User: The target is arsenite methyltransferase.

Target sequence: MEHPQRFQHAGHSTQSLLDAKTVLKTIGLKAGDVFLDAGSGSGYLSLAASEIVGEKGKVYAVDIDEPSIDILKKEISDRKIKNIESIVADMTDKTPLATHSIDICLMANVLHGFVENQETTGVMIEITRVLKFGGTLAIVEFKKTRDIPGPPLNVKLSPQQVAAVITPYRYRKEQVVEVGPYHYVSLFIKK

Starting minibinder sequence: MSREVTAEELIRAALRNFRRRLRANAESGSDSEEDNLDALIAFLEELGVIADMLAEQIEERLRR

Folding the sequences together gives this model.
Amino acid sequence: MEHPQRFQHAGHSTQSLLDAKTVLKTIGLKAGDVFLDAGSGSGYLSLAASEIVGEKGKVYAVDIDEPSIDILKKEISDRKIKNIESIVADMTDKTPLATHSIDICLMANVLHGFVENQETTGVMIEITRVLKFGGTLAIVEFKKTRDIPGPPLNVKLSPQQVAAVITPYRYRKEQVVEVGPYHYVSLFIKK
Amino acid sequence: MSREVTAEELIRAALRNFRRRLRANAESGSDSEEDNLDALIAFLEELGVIADMLAEQIEERLRR
């Protein structure tokens, strides 16, 4: 028996509207980091992150959509990339990721879906488990304005709404940075 | 209004995940002892995370 119908987390919409290098620079991704792309889709941001973290770093690309992960796996194989591990998993539940193993976790264009599906408690427990103390949680979402791409206006999240979801789980809000014409990045530090 | 997450909310989420894993094991026809023990381990690990989160909430309140 499948779970109740859920809002799909599609990372591919990010590719046409958002520059990967700009996002990853903004969140402070560095060589040697262990990076989690939570809701990776077919890996647009994961592929770019792989180049930044380098051979001494690691990328985990997690998405519940197996077809999207299959696309990423093919790209990884074709490019002979050695520092991305792609995982079909539900981020609202325990994943195969190790406790306190992640330096930077990114949720790009997926938090609004977790909110809409009332899944934020589960996803925040899991992110908090895998993220190191002092680690960064980065949220990329569409600006909550009319006439730009993204989910319906009532599903879009403002930076204040994002903070209201994240900070109850003992995260410190750092900053909100606009990226490109349609998005912002909210940064949080795990206490 | 930034409210704190409650113990009940956290525990309900962990229990829902545990039941979901057990149901999936049963539906796949692989309801083996090993698969069900794995589901229990995942649940216990989540409870550990929840305990840490709640302890930190309490410690913060006591410092005020």
């Amino acid at each position: 028996m499948e779970h109740p119908q859920r809002f799909q987390h599609a990372g591919h919409s990010t590719q046409s509207l958002l520059d990967a290098k700009t996002v990853l620079k903004t969140i402070g991704l560095k060589a040697g980091d262990v990076f989690l792309d939570a809701g990776s889709g077919s890996g647009y941001l994961s592929l770019a992150a792989s180049e930044i973290v380098g051979e001494k770093g690691k990328v985990y690309a997690v998405d519940i959509d197996e077809p999207s992960i299959d696309i990423l796996k093919k790209e990884i194989s074709d490019r002979k990339i050695k520092n991305i591990e792609s995982i079909v998993a539900d981020m609202t539940d325990k994943t195969p990721l190790a406790t306190h193993s992640i330096d930077i976790c990114l949720m790009a264009n997926v938090l609004h879906g977790f909110v809409e599906n009332q899944e934020t408690t589960g996803v925040m427990i899991e992110i908090t488990r895998v993220l190191k103390f002092g680690g960064t949680l980065a949220i990329v979402e569409f600006k909550k304005t009319r006439d730009i791409p993204g989910p319906p206006l009532n599903v879009k999240l403002s930076p204040q709404q994002v903070a209201a979801v994240i900070t109850p789980y003992r995260y410190r809000k750092e900053q909100v940075v606009e990226v490109g014409p349609y998005h912002y990045v909210s940064l949080f530090i795990k206490k | 209004m930034s409210r704190e997450v409650t113990a009940e909310e956290l525990i309900r989420a962990a229990l829902r995940n545990f039941r979901r894993r057990l149901r999936a094991n049963a539906e796949s026809g692989s309801d083996s002892e090993e698969d069900n023990l794995d589901a229990l381990i995942a649940f216990l690990e989540e409870l550990g995370v929840i305990a840490d989160m709640l302890a930190e909430q309490i410690e913060e309140r006591l410092r005020r």

Reply: All structures and changes in binding here are computed predictions, and none is confirmed by measurement.

User: What does V49S/E56D do? In the binder's second helix, V49 packs against target R129, and E56 forms a salt bridge with target R170.

Reply: Predicted affinity is much lower, and the model cannot place the binder reliably. Serine gives up nonpolar surface and aspartate has less reach, so either could be responsible. The starting design remains the incumbent.

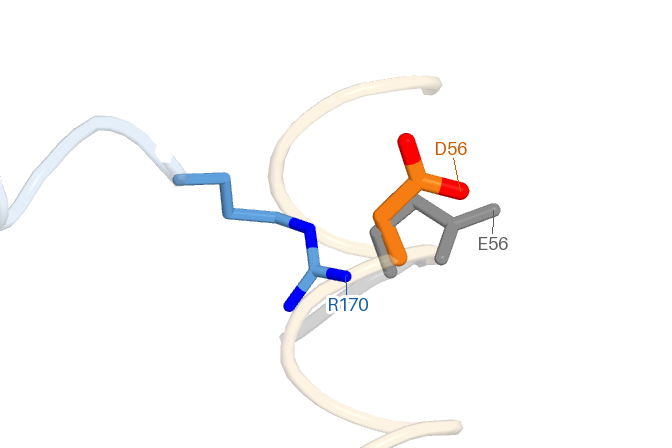
E56D near target R170, overlaid on the earlier pose, with the old side chain gray, the new one orange and target residues blue. The close-ups each come from a single predicted structure, whose polar contacts are dashed; some don't hold up in repeat predictions, and the text doesn't count them.

User: And E9K/M53E? Binder E9, in the first helix, grazes target T121, while M53 rests on target T128 and Y169.

Reply: This design is far less likely to bind, by the model, and its pose is uncertain. Putting a charge against the aromatic ring may be costly, though E9K could contribute.

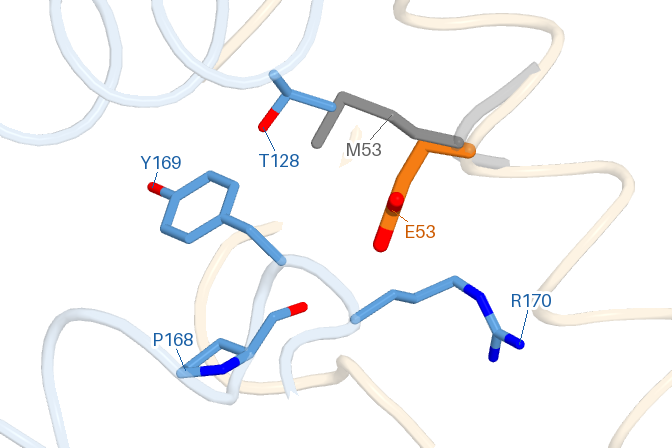
M53E overlaid on the earlier pose, with target T128, P168, Y169 and R170.

User: What about M53I/E56H, at the positions facing target T128, Y169 and R170?

Reply: The calculation favors it, and it becomes the incumbent. I53 keeps the Y169 contact and H56 lies against R170, although binder positions 56 and 60 both lose their salt bridges. Binder E46 gains packing with target I125, and V49 with target T128. A closer nonpolar fit may outweigh the lost charge pairs.

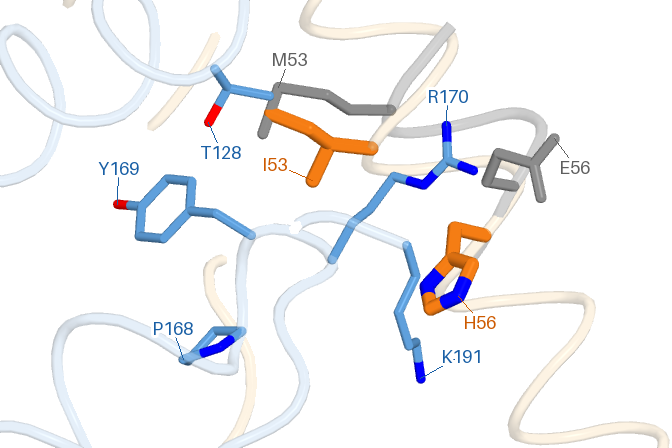
M53I/E56H with target T128, P168, Y169, R170 and K191.

User: How does R3D/I41R fare? R3, in the binder's opening loop, brushes target P168, and I41 has no lasting target contact.

Reply: Predicted affinity is about the same, so the incumbent stays. D3 only skims target A164 and P168, and R41 makes no stable contact. Both positions seem peripheral.

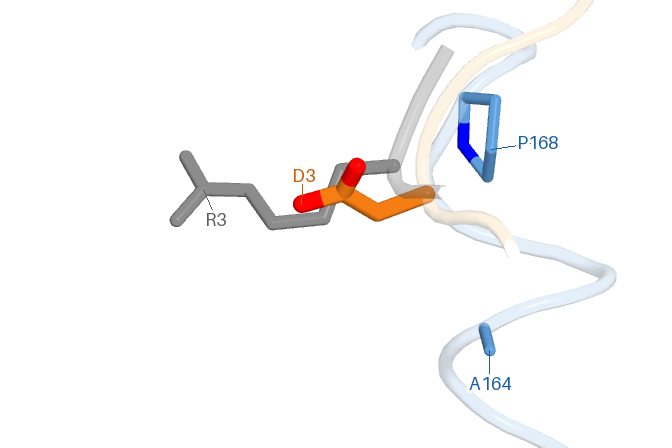
R3D beside target A164 and P168.

User: And R21V/D52N? Binder R21, in the first helix, pairs with target D93, while D52 hardly reaches target R170.

Reply: These are expected to hurt greatly, and no reliable pose emerges. Valine cannot replace the salt bridge, a plausible cause, though D52N also removes a charge.

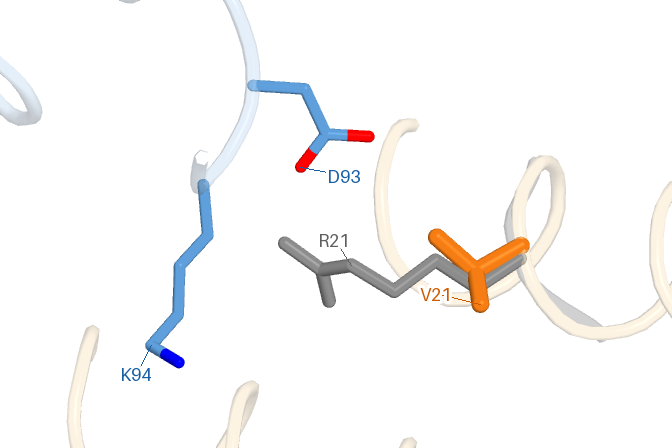
R21V overlaid on the earlier pose, with target D93 and K94.

User: What of R20Y/D52E? In the incumbent, binder R20 also forms a salt bridge with target D93, and D52 grazes R170.

Reply: The design is disfavored by the calculation. Y20 has no stable contact, while the longer E52 forms a salt bridge with R170. The new charge pair apparently fails to make up for the lost one.

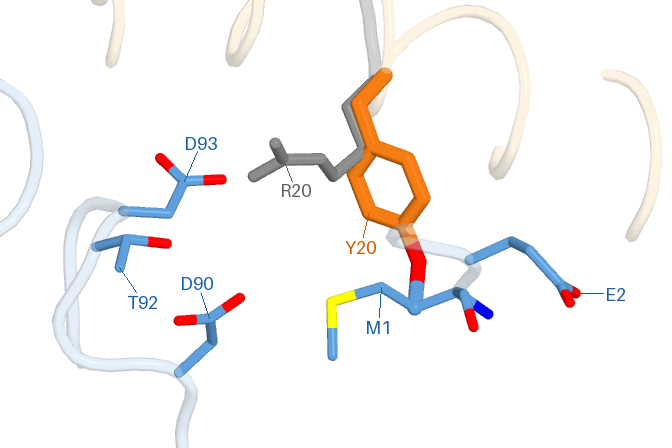
R20Y with target M1, E2, D90, T92 and D93.

User: And V5I/D52M? Binder V5 sits against target Y169, and D52 is at the edge of R170.

Reply: Predicted affinity is lower. I5 adds packing with target P168 and M52 with R170, so the contacts do not explain the decline.

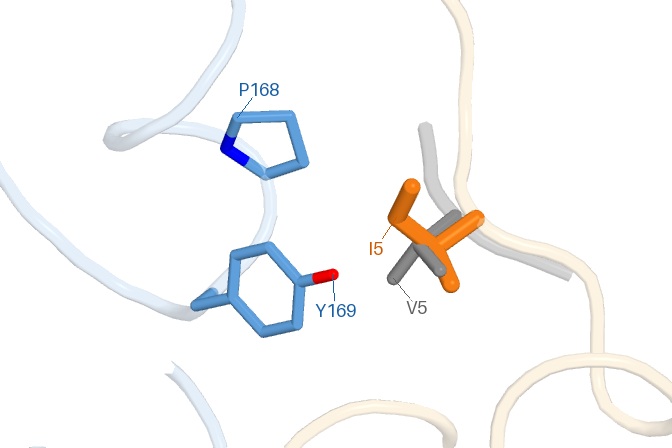
V5I beside target P168 and Y169.

User: What happens with E46M/D52E? Binder E46 touches target I125 and lies close to the like-charged D93, while D52 skims R170.

Reply: The calculation is essentially indifferent, and the incumbent stands. M46 packs against target K94 and I125, and E52 pairs with R170, but binder I53 loses target Y169. Gains and losses may cancel.

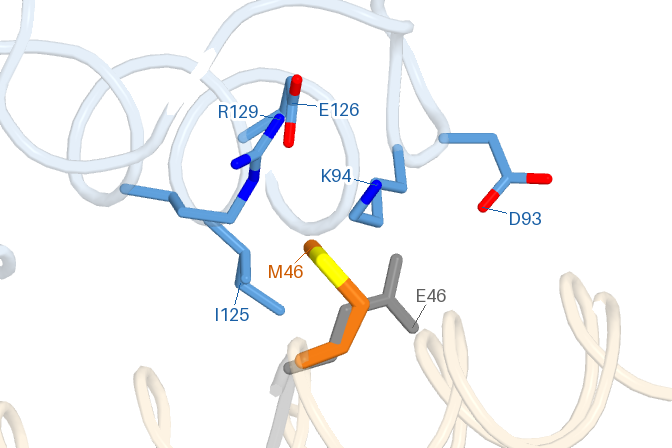
E46M with target D93, K94, I125, E126 and R129.

User: And M1Q/V49Y? Binder M1 brushes target A164, and V49 nestles among target I125, T128 and R129.

Reply: Binding is far less likely, by the model, with no dependable pose. Tyrosine may be too bulky for the space valine fills, though M1Q is not tested separately.

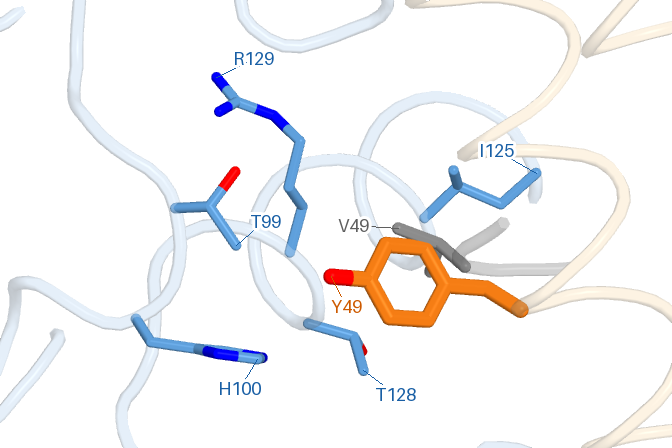
V49Y with target T99, H100, I125, T128 and R129.

User: What about E4D/E46Q? Binder E4 grazes target P168, and E46 lies on I125, near the negative charge of D93.

Reply: Predicted affinity is much higher, making this the incumbent. D4 still only grazes P168, while Q46 keeps I125 and hydrogen bonds to D93. Binder S2 gains a hydrogen bond to target T167, R21 gains one to the target K94 backbone, and V5 packs against P168. Turning repulsion into a hydrogen bond is the likeliest reason, although D4 may help settle the loop.

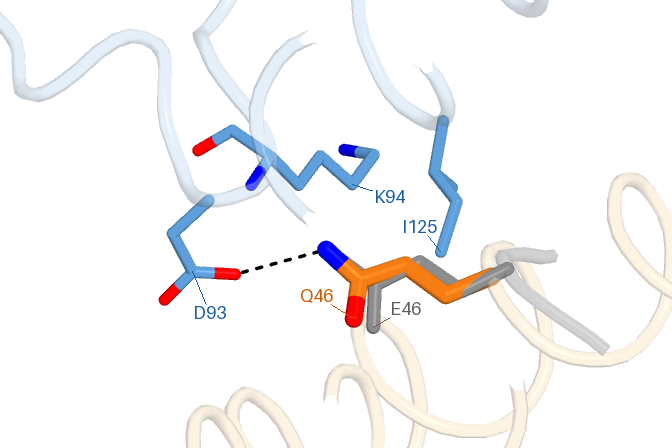
E46Q with target D93, K94 and I125.

User: And R3V/A42E? Binder R3 skims target P168, and A42, in the second helix, touches target K94.

Reply: The calculation strongly disfavors the pair. V3 has no lasting contact, and binder S2 loses its bond to T167. E42 touches K94 without forming a salt bridge, so the loop may be disturbed with little in return.

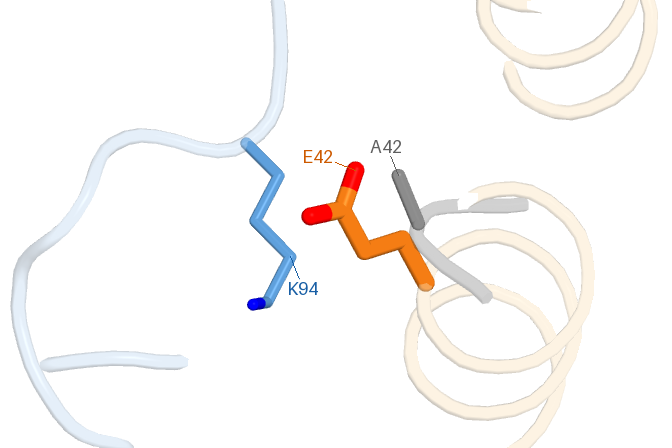
A42E beside target K94.

User: How about E9T/Q46M? Binder E9 brushes target T121, and Q46 contacts target D93 and I125.

Reply: They are expected to hurt badly. T9 remains marginal, and M46 keeps I125 but cannot donate a hydrogen bond to D93. Binder S2 also loses its T167 bond. This fits a need for an amide at 46, without isolating it.

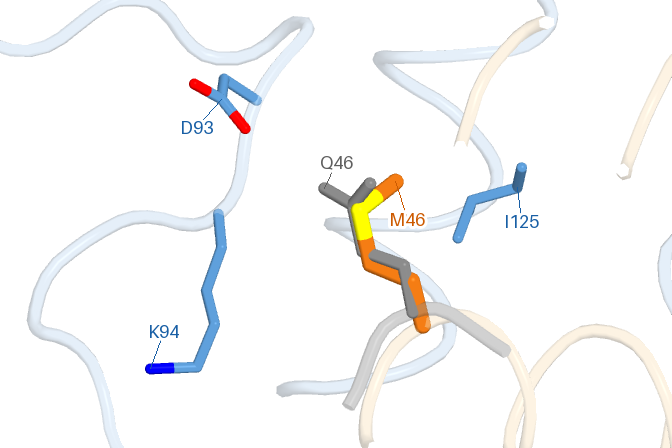
Q46M with target D93, K94 and I125.

User: And L10T/V49E? Binder L10, in the first helix, packs against target I125 and Y169, and V49 against I125, T128 and R129.

Reply: Predicted affinity is lower. T10 trades Y169 for target T121, and E49 keeps valine's neighbors without a salt bridge to R129. Binder Q46 shifts from I125 to K94, and V5 loses P168. Polar groups probably suit this nonpolar patch poorly.

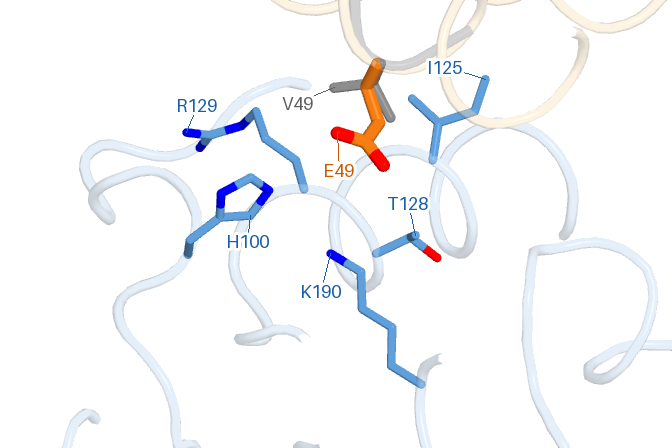
V49E with target H100, I125, T128, R129 and K190.

User: What does N17D/I50L do? Binder N17 hydrogen bonds to target D93 and the T92 backbone, while I50 rests on target I125.

Reply: The design is much less likely to bind, by the model, and its placement is uncertain. Aspartate removes the amide donor and brings negative charge toward D93, a likely penalty, though leucine's shape may also matter.

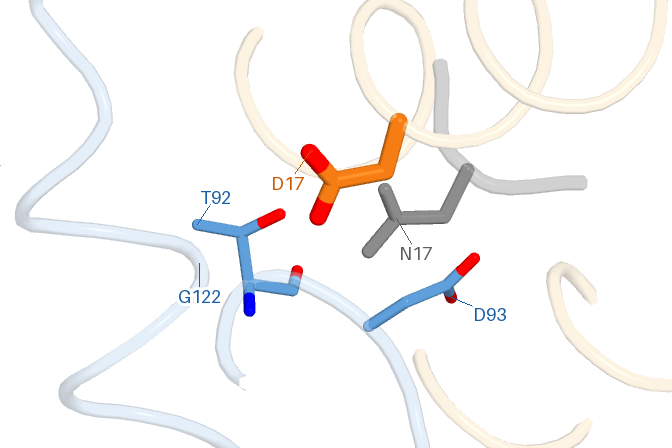
N17D with target T92, D93 and G122.

User: And A42W/H56E? Binder A42 touches target K94, and H56 lies against target R170 and K191.

Reply: Predicted affinity is far lower. W42 still touches K94, while E56 loses K191 and meets R170 without recovering the starting salt bridge. Either tryptophan's bulk or the loss of histidine's packing could be to blame.

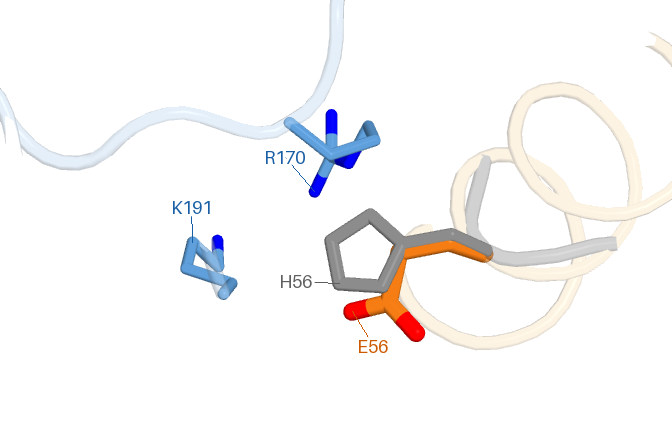
H56E beside target R170 and K191.

User: What of D52E/I53R? Binder D52 grazes target R170, and I53 now packs against target T128, Y169 and R170.

Reply: This is heavily disfavored by the calculation, with no trustworthy pose. D52E appeared earlier in a neutral design, so suspicion falls on R53, which would put positive charge on a nonpolar spot beside R170.

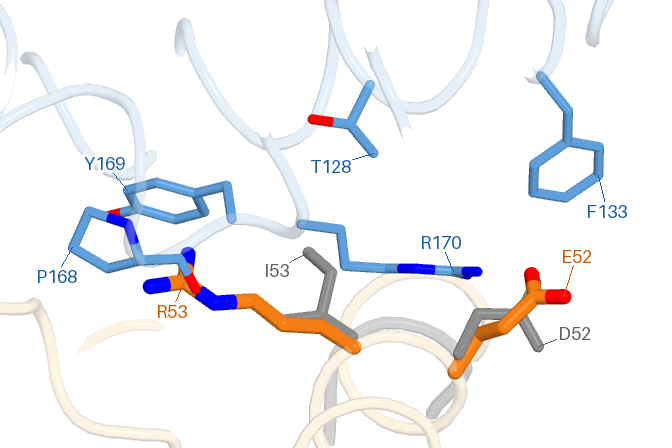
D52E/I53R overlaid on the earlier pose, with target T128, F133, P168, Y169 and R170.

User: And N17E/Q46R? Both original binder amides hydrogen bond to target D93.

Reply: The pair is expected to hurt severely. R46 bonds to the backbone of target T92 and G122, but E17 sets a like charge beside D93, and neither hydrogen bonds to it. Binder V5 also loses P168, and I53 loses T128. Repulsion and a shifted fit probably outweigh the new bonds.

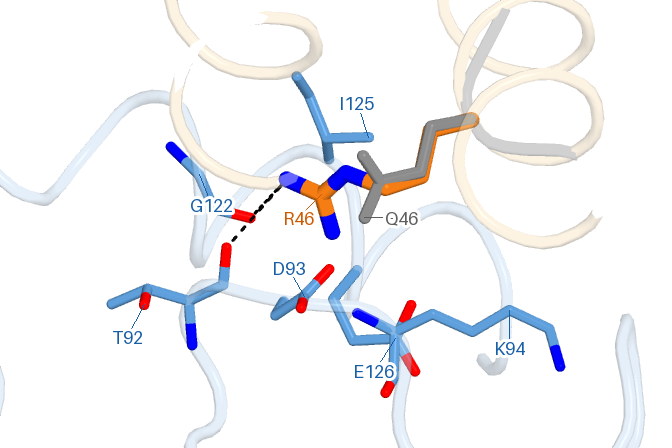
Q46R with target T92, D93, K94, G122, I125 and E126.

User: How does L10A/V49A fare? Binder L10 covers target I125 and Y169, and V49 covers I125, T128 and R129.

Reply: Binding is less likely, by the model. A10 only skims T121 and I125, and A49 keeps just R129. Binder E45 gains a salt bridge to R129 and I53 reaches I125, but Q46 loses both its D93 bond and its I125 packing. The alanines seem too small to fill the interface.

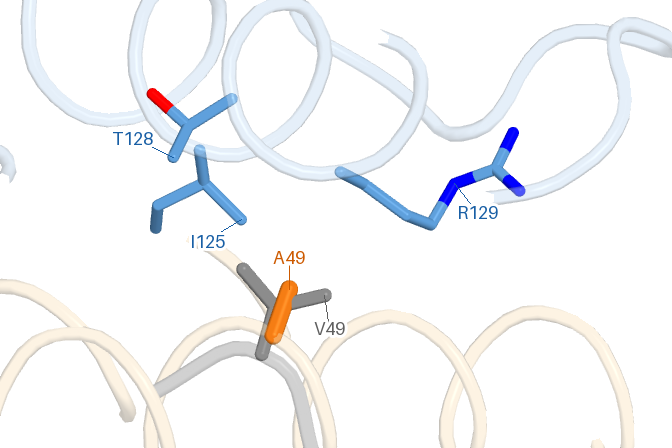
V49A with target I125, T128 and R129.

User: Which design is best overall?

Reply: The one carrying E4D/E46Q/M53I/E56H. Its predicted affinity is far higher than the start's, and its interface is modelled with confidence.

Final sequence: MSRDVTAEELIRAALRNFRRRLRANAESGSDSEEDNLDALIAFLEQLGVIADILAHQIEERLRR

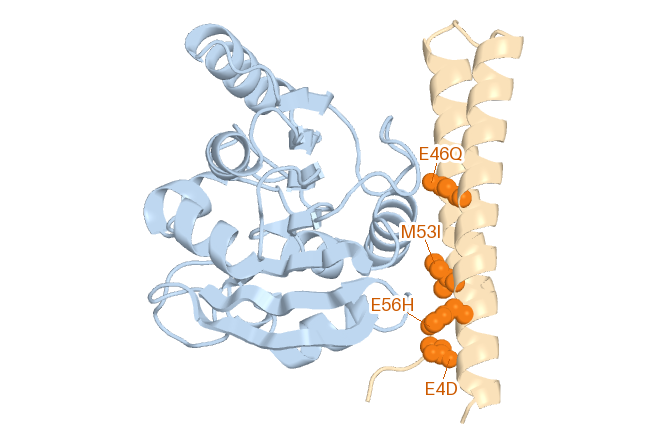
The whole final complex, with the target pale blue, the binder pale orange and side chains that differ from the start as orange spheres.

User: What does this target want from a binder?

Reply: The predictions favor moderately sized nonpolar side chains over target I125, T128 and Y169, supplied by binder V5, L10, V49, I50 and I53. Around target D93 they favor neutral amides at binder 17 and 46 and arginine at 21. At the edges, binder S2 bonds to target T167, E45 pairs with target K94, and H56 packs against target R170 and K191.

They disfavor acidic residues facing D93, charge at binder 53, and tiny, polar or bulky replacements for V49. Added contacts at binder 52 bring no predicted improvement in these designs. Since every substitution is tested with a partner, these preferences for individual positions remain inferences.